Notebook on an antibody Fv against a bacterial DUF4258 domain-containing protein

The target was a bacterial DUF4258 domain-containing protein, and the sequence used may be only one domain of it. The binder was an antibody Fv, a VH paired with a VL. Residues were numbered sequentially along each chain as shown.

Target: MDYRLTRHAIEGLGERSIPLQLVEMVLADPEQQFEEDGLMVYQSRFEGTQGKTYLLRVFVNTAVSPARVVTVYRTSKLNKYWR

The site combined two helical stretches, one with Arg7 and Ile10 and the other running from Leu20 to Ala28, with the strand residues Tyr3, Arg4 and Leu5. It was a mixed surface. Ile10, Leu20, Leu22 and Met25 offered nonpolar contact, Arg4, Arg7 and Arg68 carried positive charge, and Glu24 and Asp29 carried negative charge.

Starting binder: VH: QVQLQESGPGLVKPSETLSLTCTVSGGSISSNYEYWGWIRQPPGKGLEWIGSILGAKSTTYNPSLKSRVTISVDTSKNQFSLKMNSMTAADTAVYYCARDLRYFYDLSGRPIREVEDYWGQGTLVTVSS VL: QSALTQPPSVSGAPGQRVAISCTGSSADDDDVFTVHWYQQLPRTAPKLLIYGNDNRPSGVPDRFSGSQSGTSASLVITGLQPEDEADYFCQSYDISVRDVVFGTGTKVTVL

Structure prediction before any mutation:
Amino acid sequence: MDYRLTRHAIEGLGERSIPLQLVEMVLADPEQQFEEDGLMVYQSRFEGTQGKTYLLRVFVNTAVSPARVVTVYRTSKLNKYWR
Amino acid sequence: QVQLQESGPGLVKPSETLSLTCTVSGGSISSNYEYWGWIRQPPGKGLEWIGSILGAKSTTYNPSLKSRVTISVDTSKNQFSLKMNSMTAADTAVYYCARDLRYFYDLSGRPIREVEDYWGQGTLVTVSS
Amino acid sequence: QSALTQPPSVSGAPGQRVAISCTGSSADDDDVFTVHWYQQLPRTAPKLLIYGNDNRPSGVPDRFSGSQSGTSASLVITGLQPEDEADYFCQSYDISVRDVVFGTGTKVTVL
């Protein structure tokens, strides 16, 4: 998928200490993808520090070309967001 | 120690397709968090990034070259390759494969303390009739 | 793609200080300007010298240092040595478009 990151997404990577390569890997080969509130969500699990499992969630506006990554965050609440 | 070696023809005719292969030893190209790239340098001139691949899955290209460039991977041979269509004399250059250092954070989002880059020796590709 | 601007050449005598500027074109954006620096000796591949503006890999002498302010970065060589005669390139990465851009290159001559 051809895509760019918005300023909000880039600032979020820094604020949340999310490596860009994780975002690129999720968008290249997501474990799950689905629509949520008009955005596509691409998400995958990854192992963080000390072996903890996190979910990286990537929100994309696919209604434009190239697509726009709007928001990225990680969460330990897998049961809430894993489908 | 990671080592990279370019292979392919040194002479290409105008309008033909360049095909180069980079063989990686001492590390895995599918090891998820490193960029592997192609960079070229016309004789006596500067460096130009062509494109990169992340984790054998995600490719990015220089926008000025994107329409005629493809980077691919053979994970079983630990190789990545460059194809560049419609070669012209302006494409005469030394072509390098490299571990592309664009991001230096680990999977936990912390700066990597020990950063090393790796480059092949380069291969001259001449476009001549 | 726009190359980063560097002076074509700088020179100094052994022991002197030289500085190389690297200037991006996008002063209007609030994007973080982060550069890496490469040294290229004659007929060899480039070698990483400085990463992330001011970090020095193991094995790089401490006479090499980097800094950044605004849309400009600088590589400084103190105590210039004959073996420092080489071409020097800065490189940036645009996170938004995921694009890698090299500087125009600077030839350092040791007099």

In the starting model, VH lay mainly against the second helical stretch, and VL against the strand and the first. Structures and outcomes alike were computed, and nothing was tested by experiment. Each design below was compared with the parent, meaning the best design up to that point.

The first design changed VH serine 108 to aspartate, in CDR-H3. The serine had only grazed the target's Ser17 and Thr49. The change was computed to be favorable, and it was carried forward as the new parent. Asp108 packed against Gly48 and Thr49 and hydrogen-bonded to both the backbone and the side chain of Thr49. VH Tyr33 also gained packing on Met25, and VH Asp106 on Thr49. A likely reason is that the charged aspartate hydrogen-bonds strongly with a polar residue such as threonine.

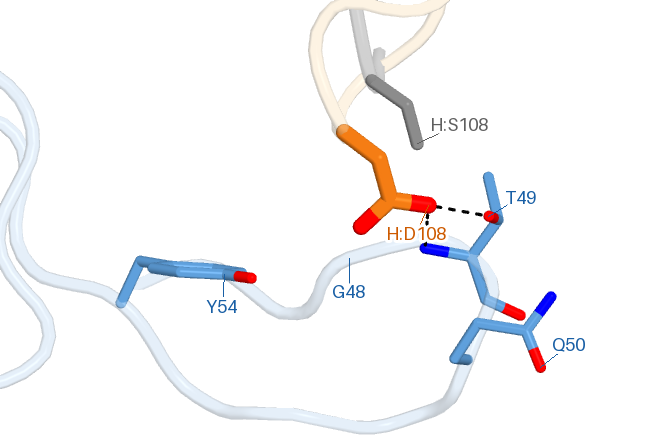
VH serine 108 to aspartate, with the old side chain in gray, the new one in orange, and target residues Gly48, Thr49, Gln50 and Tyr54 in blue. These views use one predicted model apiece and draw its polar contacts as dashes; the text counts only contacts that most of the models share.

Next came VH tyrosine 35 to glutamine, in CDR-H1. The tyrosine packed on the target's Gln21 and Glu24 and hydrogen-bonded to Glu24. The change was computed to be highly unfavorable, and the parent stayed. The model no longer placed the complex reliably, so no new contacts could be read. Glutamine is polar but has no aromatic ring, and the lost packing surface probably mattered.

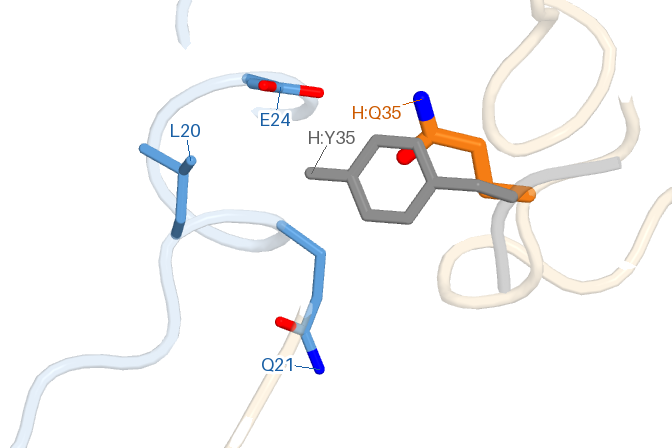
VH tyrosine 35 to glutamine, near target residues Leu20, Gln21 and Glu24.

The following design took VH tyrosine 105 to isoleucine, in CDR-H3. The tyrosine had made only light contact with the target's Ser17, Pro19 and Gln21. With isoleucine the modelled interaction got stronger, and this design became the parent. Ile105 packed on Ser17, Ile18 and Pro19, while the backbone of VH Leu107 gained a hydrogen bond to Arg74. The compact nonpolar side chain probably suited Ile18 and Pro19 better than the larger tyrosine did.

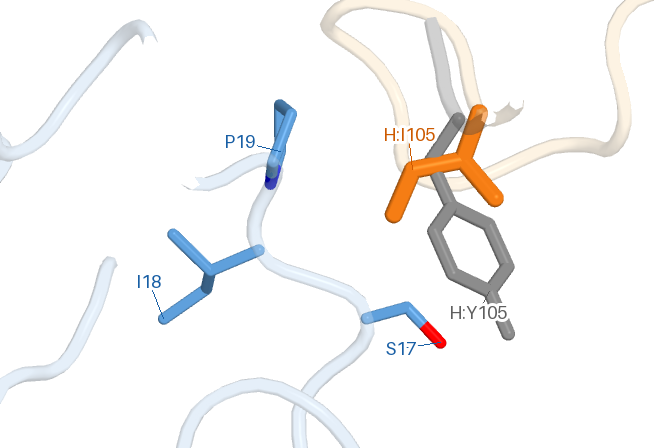
VH tyrosine 105 to isoleucine, near target residues Ser17, Ile18 and Pro19.

The same kind of swap was then made two positions earlier, VH tyrosine 103 to isoleucine. This tyrosine, also in CDR-H3, lightly touched the target's Pro19 and Gln21. The predicted interaction was essentially unchanged, and the parent was kept. Ile103 did pack on Leu20, and VL Arg98 formed a salt bridge with Glu24, but the contacts don't show why these gains brought no benefit.

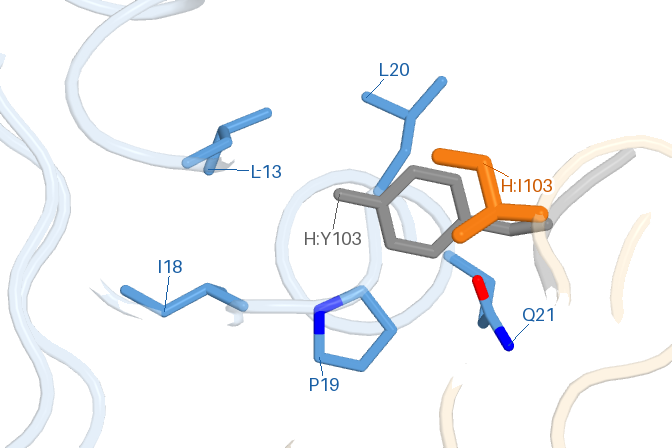
VH tyrosine 103 to isoleucine, near target residues Leu13, Ile18, Pro19, Leu20 and Gln21.

Position 105 was revisited with VH isoleucine 105 to methionine. In the parent, Ile105 packed on the target's Ser17, Ile18 and Pro19. The change was computed to be neutral, so it was not carried forward. Met105 kept only the packing on Pro19, though its backbone gained a hydrogen bond to Gln21. VH Tyr103 picked up packing on Leu20, while VH Asp106, VH Leu107 and VL Asp30 each lost a contact. Both side chains are nonpolar, which may be why the exchange cost so little.

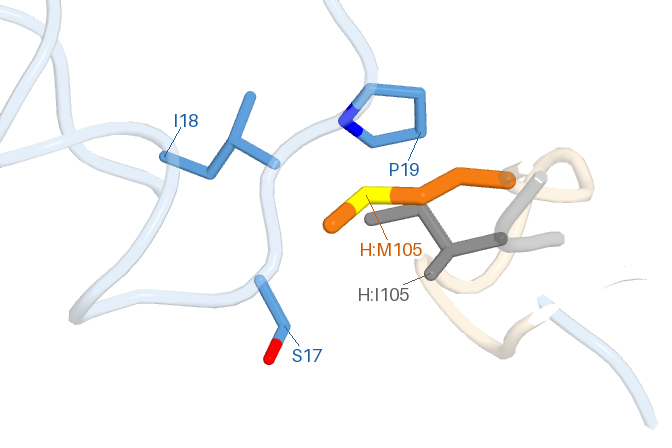
VH isoleucine 105 to methionine, near target residues Ser17, Ile18 and Pro19.

Four VH changes were then made together: tyrosine 33 to leucine, tyrosine 35 to lysine, leucine 107 to glycine and arginine 110 to histidine. Tyr33 packed on the target's Gln21, Leu22 and Met25. Tyr35 held Gln21 and Glu24. Leu107 packed on Leu22 and Phe46 and hydrogen-bonded through its backbone to Arg74, and Arg110 only brushed Gln50. The modelled interaction got much weaker, and the parent stayed. No trustworthy placement came out, so the loss could not be assigned to one change. Glycine has no side chain with which to replace leucine's nonpolar packing, which is one plausible contribution.

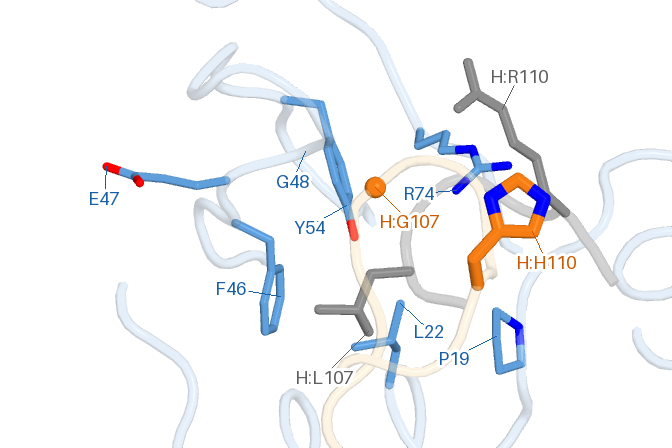
VH leucine 107 to glycine and arginine 110 to histidine, near target residues Pro19, Leu22, Phe46, Glu47, Gly48, Tyr54 and Arg74.

One of those four was next made alone on the same parent: VH arginine 110 to histidine, in CDR-H3, where the arginine's only contact was the slight one with the target's Gln50. The computed effect was close to nil, and the parent was retained. His110 had no lasting contact with the target. A residue that contributed so little was probably easy to replace. The large loss in the preceding design therefore needed at least one of its other three changes.

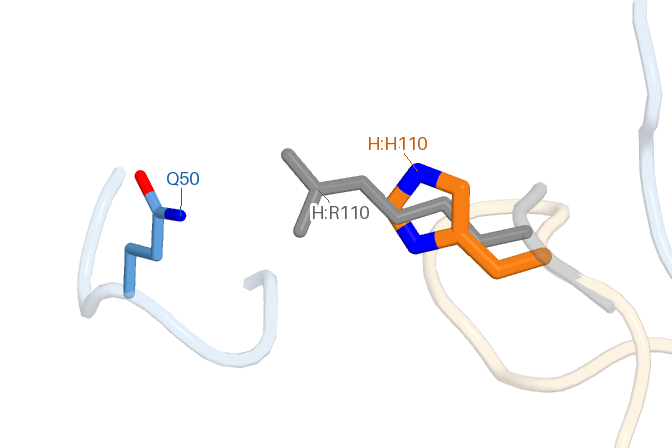
VH arginine 110 to histidine, near target residue Gln50.

Another four-part design combined VH leucine 54 to tryptophan with VL aspartate 29 to glutamate, serine 96 to aspartate and arginine 98 to valine. Leu54, in CDR-H2, packed on the target's Gln21, Glu24 and Met25. Asp29, in CDR-L1, hydrogen-bonded to Arg7 through its backbone. In CDR-L3, Ser96 paired with Leu5 through both backbone and side chain, and Arg98 hydrogen-bonded to Tyr3's backbone and side chain and packed on Tyr3 and Glu24. Together the changes were computed to be highly unfavorable, and the parent stayed. The binding pose was unreliable, and no single change could be blamed. Valine's side chain cannot hydrogen-bond, so Arg98's bonds to Tyr3 could not have been kept.

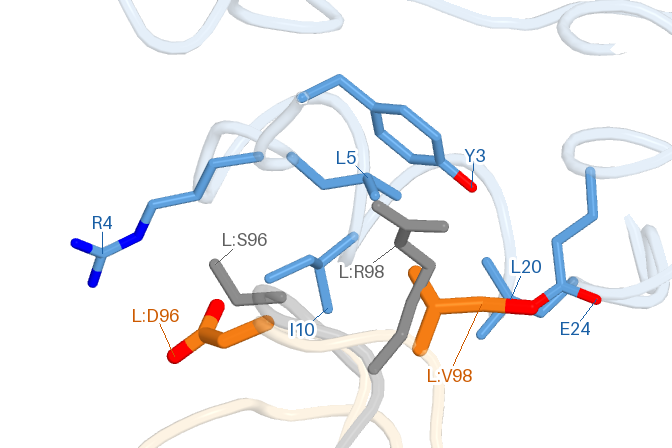
VL arginine 98 to valine and serine 96 to aspartate, near target residues Tyr3, Arg4, Leu5, Ile10, Leu20 and Glu24.

Two changes in CDR-H2 followed, VH glycine 55 to asparagine and VH serine 58 to isoleucine. Gly55 had lightly touched the target's Met25, and Ser58 had skimmed Glu24 and Ala28. The pair was computed to be favorable and was carried forward. Asn55 now packed on Met25, and Ile58 on Met25 and Ala28. VL Asp28 gained packing on Arg4 and VL Val32 on Arg7, while VH Leu54 and Lys57 gave up their packing on Met25 and VL Asp30 its packing on Arg7. Nonpolar isoleucine probably suits methionine and alanine better than serine does, although the two changes were never separated.

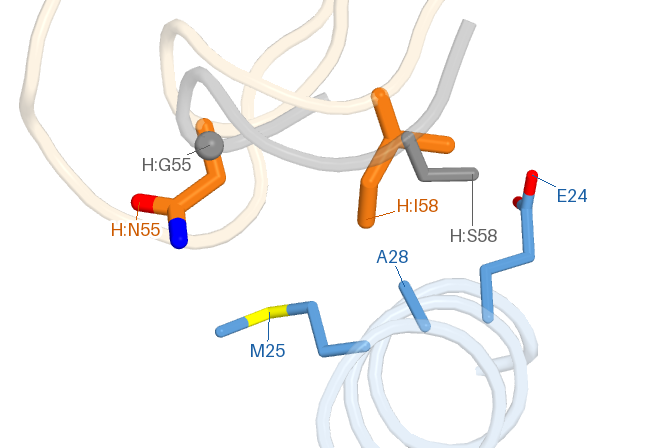
VH serine 58 to isoleucine and glycine 55 to asparagine, near target residues Glu24, Met25 and Ala28.

VH tyrosine 35 to tryptophan was then paired with VH isoleucine 105 to valine. Tyr35 still packed on the target's Gln21 and Glu24 and hydrogen-bonded to Glu24, and Ile105 still packed on Ser17, Ile18 and Pro19. The modelled interaction got far weaker, and the parent was kept. Again no dependable pose was available. Tryptophan is aromatic but bulkier than tyrosine, which may have disturbed a close contact, but the share owed to valine 105 is unknown.

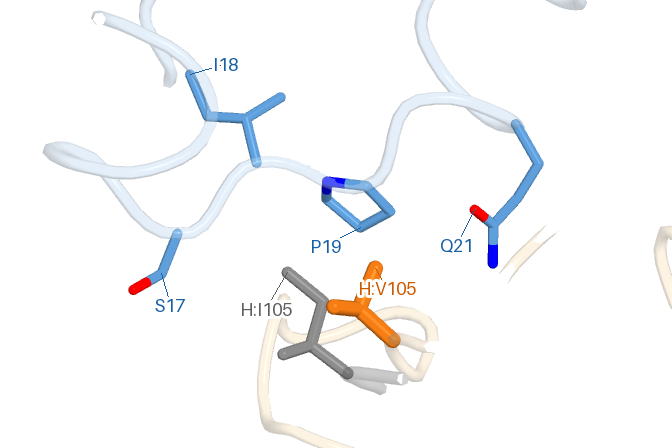
VH isoleucine 105 to valine, near target residues Ser17, Ile18, Pro19 and Gln21.

The next design joined VH tyrosine 103 to glutamine, VH aspartate 106 to valine, VL isoleucine 95 to methionine and VL serine 96 to leucine. Tyr103 packed on the target's Leu20 and Gln21, Asp106 lightly met Pro19, Ile95 packed on Ile10, and Ser96 made its backbone and side-chain hydrogen bonds to the backbone of Leu5. The combination was computed to be highly unfavorable, and the parent stayed. The complex could not be placed with confidence, so the changes cannot be ranked. Leucine's side chain cannot hydrogen-bond, so that part of Ser96's hold on Leu5 had to go.

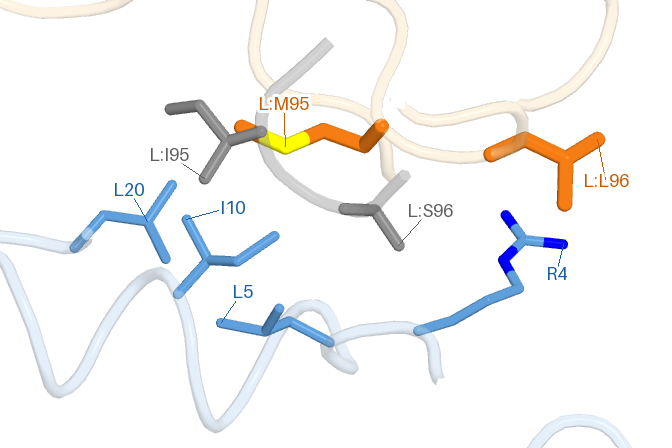
VL serine 96 to leucine and isoleucine 95 to methionine, with the variant laid onto the earlier design's pose, near target residues Arg4, Leu5, Ile10 and Leu20.

VH phenylalanine 104 to valine was made by itself, in CDR-H3. The phenylalanine had no lasting contact with the target. The computed interaction nevertheless became much weaker, and the parent was retained. Val104 made no steady contact either. Across the interface, VL Asp28 lost its packing on Arg4, and VL Asp30 lost its packing on Thr6 and its hydrogen bond to the backbone of Arg7. VL Ile95 gained packing on Leu20. The contacts don't show how a change at 104 led to these shifts.

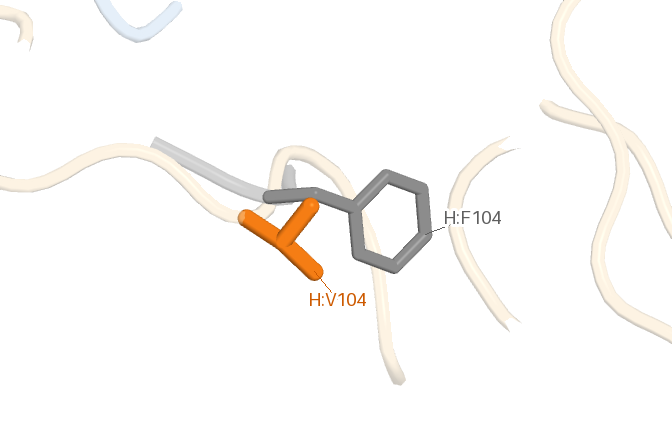
VH phenylalanine 104 to valine, with no target residue close enough to be drawn.

VH tyrosine 33 to tryptophan came next, in CDR-H1. The tyrosine packed on the target's Gln21, Leu22 and Met25, and its backbone hydrogen-bonded to Gln21. The change was computed to be unfavorable, and the parent stayed. Trp33 kept the backbone bond and the packing on Gln21 and Leu22 but lost Met25. The larger ring system probably fitted this spot less well.

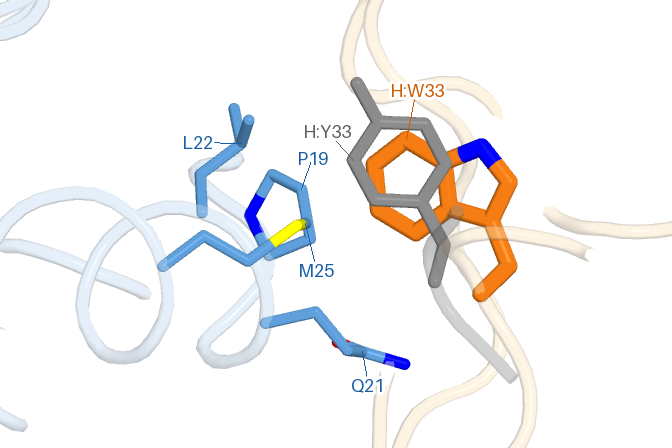
VH tyrosine 33 to tryptophan, near target residues Pro19, Gln21, Leu22 and Met25.

In CDR-L3, VL tyrosine 93 was changed to arginine. The tyrosine packed on the target's Leu20. This was computed to be highly unfavorable, and the parent was kept. The pose was too uncertain to give new contacts. Placing a positive charge against nonpolar leucine is a probable cause.

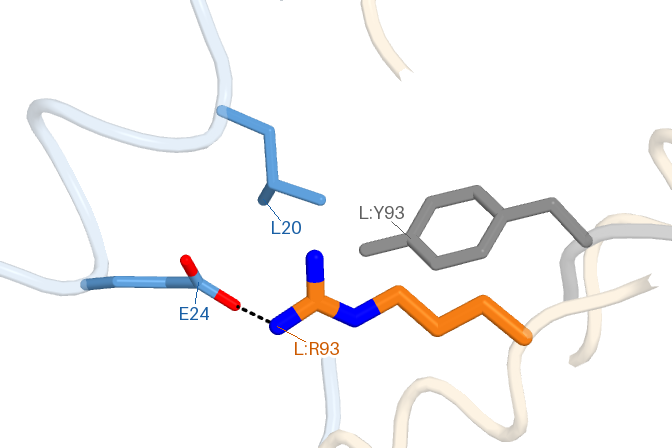
VL tyrosine 93 to arginine, near target residues Leu20 and Glu24.

Four changes were then combined: VH phenylalanine 104 to valine, VH glycine 109 to glutamine, VL tyrosine 93 to methionine and VL aspartate 94 to asparagine. Phe104 and Asp94 had no steady contact with the target, Gly109 lightly touched Ser17 and Arg74, and Tyr93 packed on Leu20. The modelled interaction got stronger, and this design became the parent. Val104 lightly met Gln21 and Met93 lightly met Leu20, while Gln109 and Asn94 made no lasting contact. VL Arg98 gained packing on Leu5 and Leu20 but lost its hydrogen bond to Tyr3's side chain and its packing on Glu24. VH Ile105 lost Ile18. Valine 104 alone had been strongly unfavorable on the same parent, so the gain depended on its companions. The contacts don't reveal which one mattered.

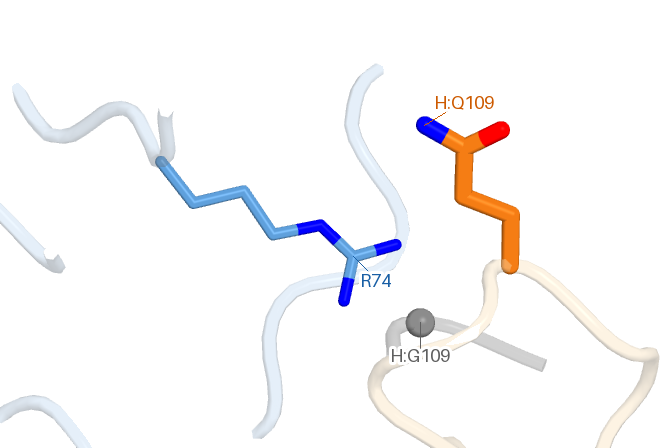
VH glycine 109 to glutamine, with the old binder laid onto the new pose, near target residue Arg74.

VH asparagine 32 to glycine and VH aspartate 106 to serine were made together. Asn32 only grazed the target's Met25, and Asp106 had no steady contact. The pair was computed to be highly unfavorable, and the parent stayed. Neither new residue held the target. On VL, Asp28 lost its packing on Arg4, Asp31 its salt bridge with Arg4, and Val32 its packing on Arg7, while Ser96 gained a side-chain hydrogen bond to Arg4. Losing the salt bridge would be expected to weaken the interface, but the contacts don't explain how two VH changes caused it.

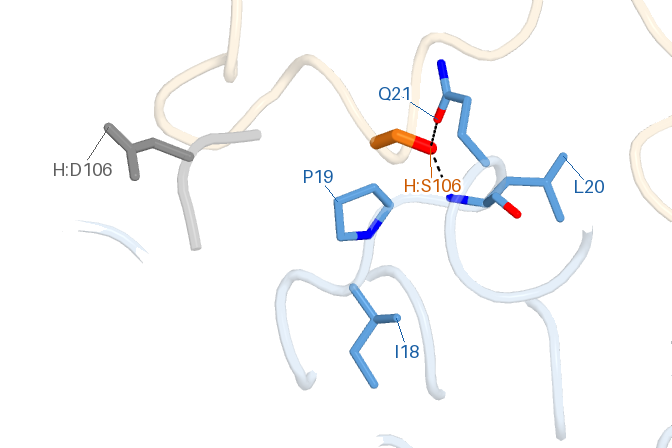
VH aspartate 106 to serine, with the old binder laid onto the new pose, near target residues Ile18, Pro19, Leu20 and Gln21.

VL valine 32 to glutamate was made in CDR-L1, where the valine packed on the target's Arg7 and Ile10. The modelled interaction got much weaker, and the parent was kept. No reliable pose was obtained. Glutamate could in principle have attracted Arg7, but its charge is poorly suited to nonpolar Ile10, which is the likelier source of the loss.

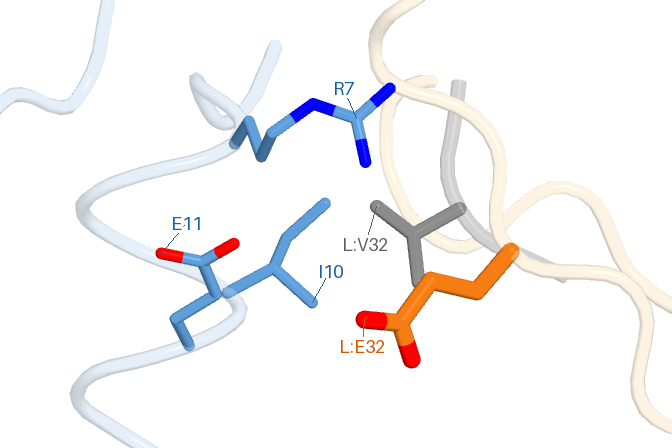
VL valine 32 to glutamate, near target residues Arg7, Ile10 and Glu11.

The best design overall was therefore the one that brought in valine 104, glutamine 109, methionine 93 and asparagine 94. It also carried aspartate 108, isoleucine 105, asparagine 55 and isoleucine 58 on VH. Its predicted interaction was far stronger than that of the starting binder.

Final binder: VH: QVQLQESGPGLVKPSETLSLTCTVSGGSISSNYEYWGWIRQPPGKGLEWIGSILNAKITTYNPSLKSRVTISVDTSKNQFSLKMNSMTAADTAVYYCARDLRYVIDLDQRPIREVEDYWGQGTLVTVSS VL: QSALTQPPSVSGAPGQRVAISCTGSSADDDDVFTVHWYQQLPRTAPKLLIYGNDNRPSGVPDRFSGSQSGTSASLVITGLQPEDEADYFCQSMNISVRDVVFGTGTKVTVL

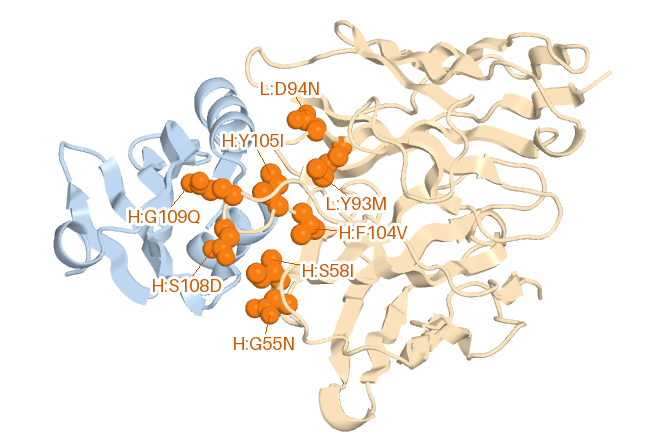
The whole final complex, with the target in pale blue, the binder in pale orange, and side chains that differ from the start shown as orange spheres.

For this target, the predictions favor a VH that covers the second helical stretch with tyrosines and compact nonpolar side chains. Tyr35 should stay, since glutamine alone was computed to be far worse, and lysine and tryptophan failed in company. Tyr33 is also favored: tryptophan was worse, and leucine appeared only in a failed group. Near Met25 and Ala28, isoleucine 58 looks suitable, though it was tested only with asparagine 55. At 105, a nonpolar residue is favored. Isoleucine improved on tyrosine and methionine matched it, while valine remains unresolved. Aspartate 108 helped when introduced, although its contacts were not among the steady ones in the final model.

On VL, the predictions favor acidic residues in CDR-L1 facing the target's arginines. In the final model Asp28 and Asp31 form salt bridges with Arg4, and Asp30 does so with Arg68, though none of the three was changed directly. Val32 should stay nonpolar beside Ile10. Ser96 bonds to Leu5, and Arg98 to the backbone of Tyr3; changes at both came only within failed groups, so keeping them is sensible but not proven necessary. At 93, arginine is best avoided, while methionine was tolerated alongside other changes.

Residues with little target contact still call for care. Arginine 110 could be replaced at no predicted cost, but valine 104 was costly alone and acceptable only in the right company.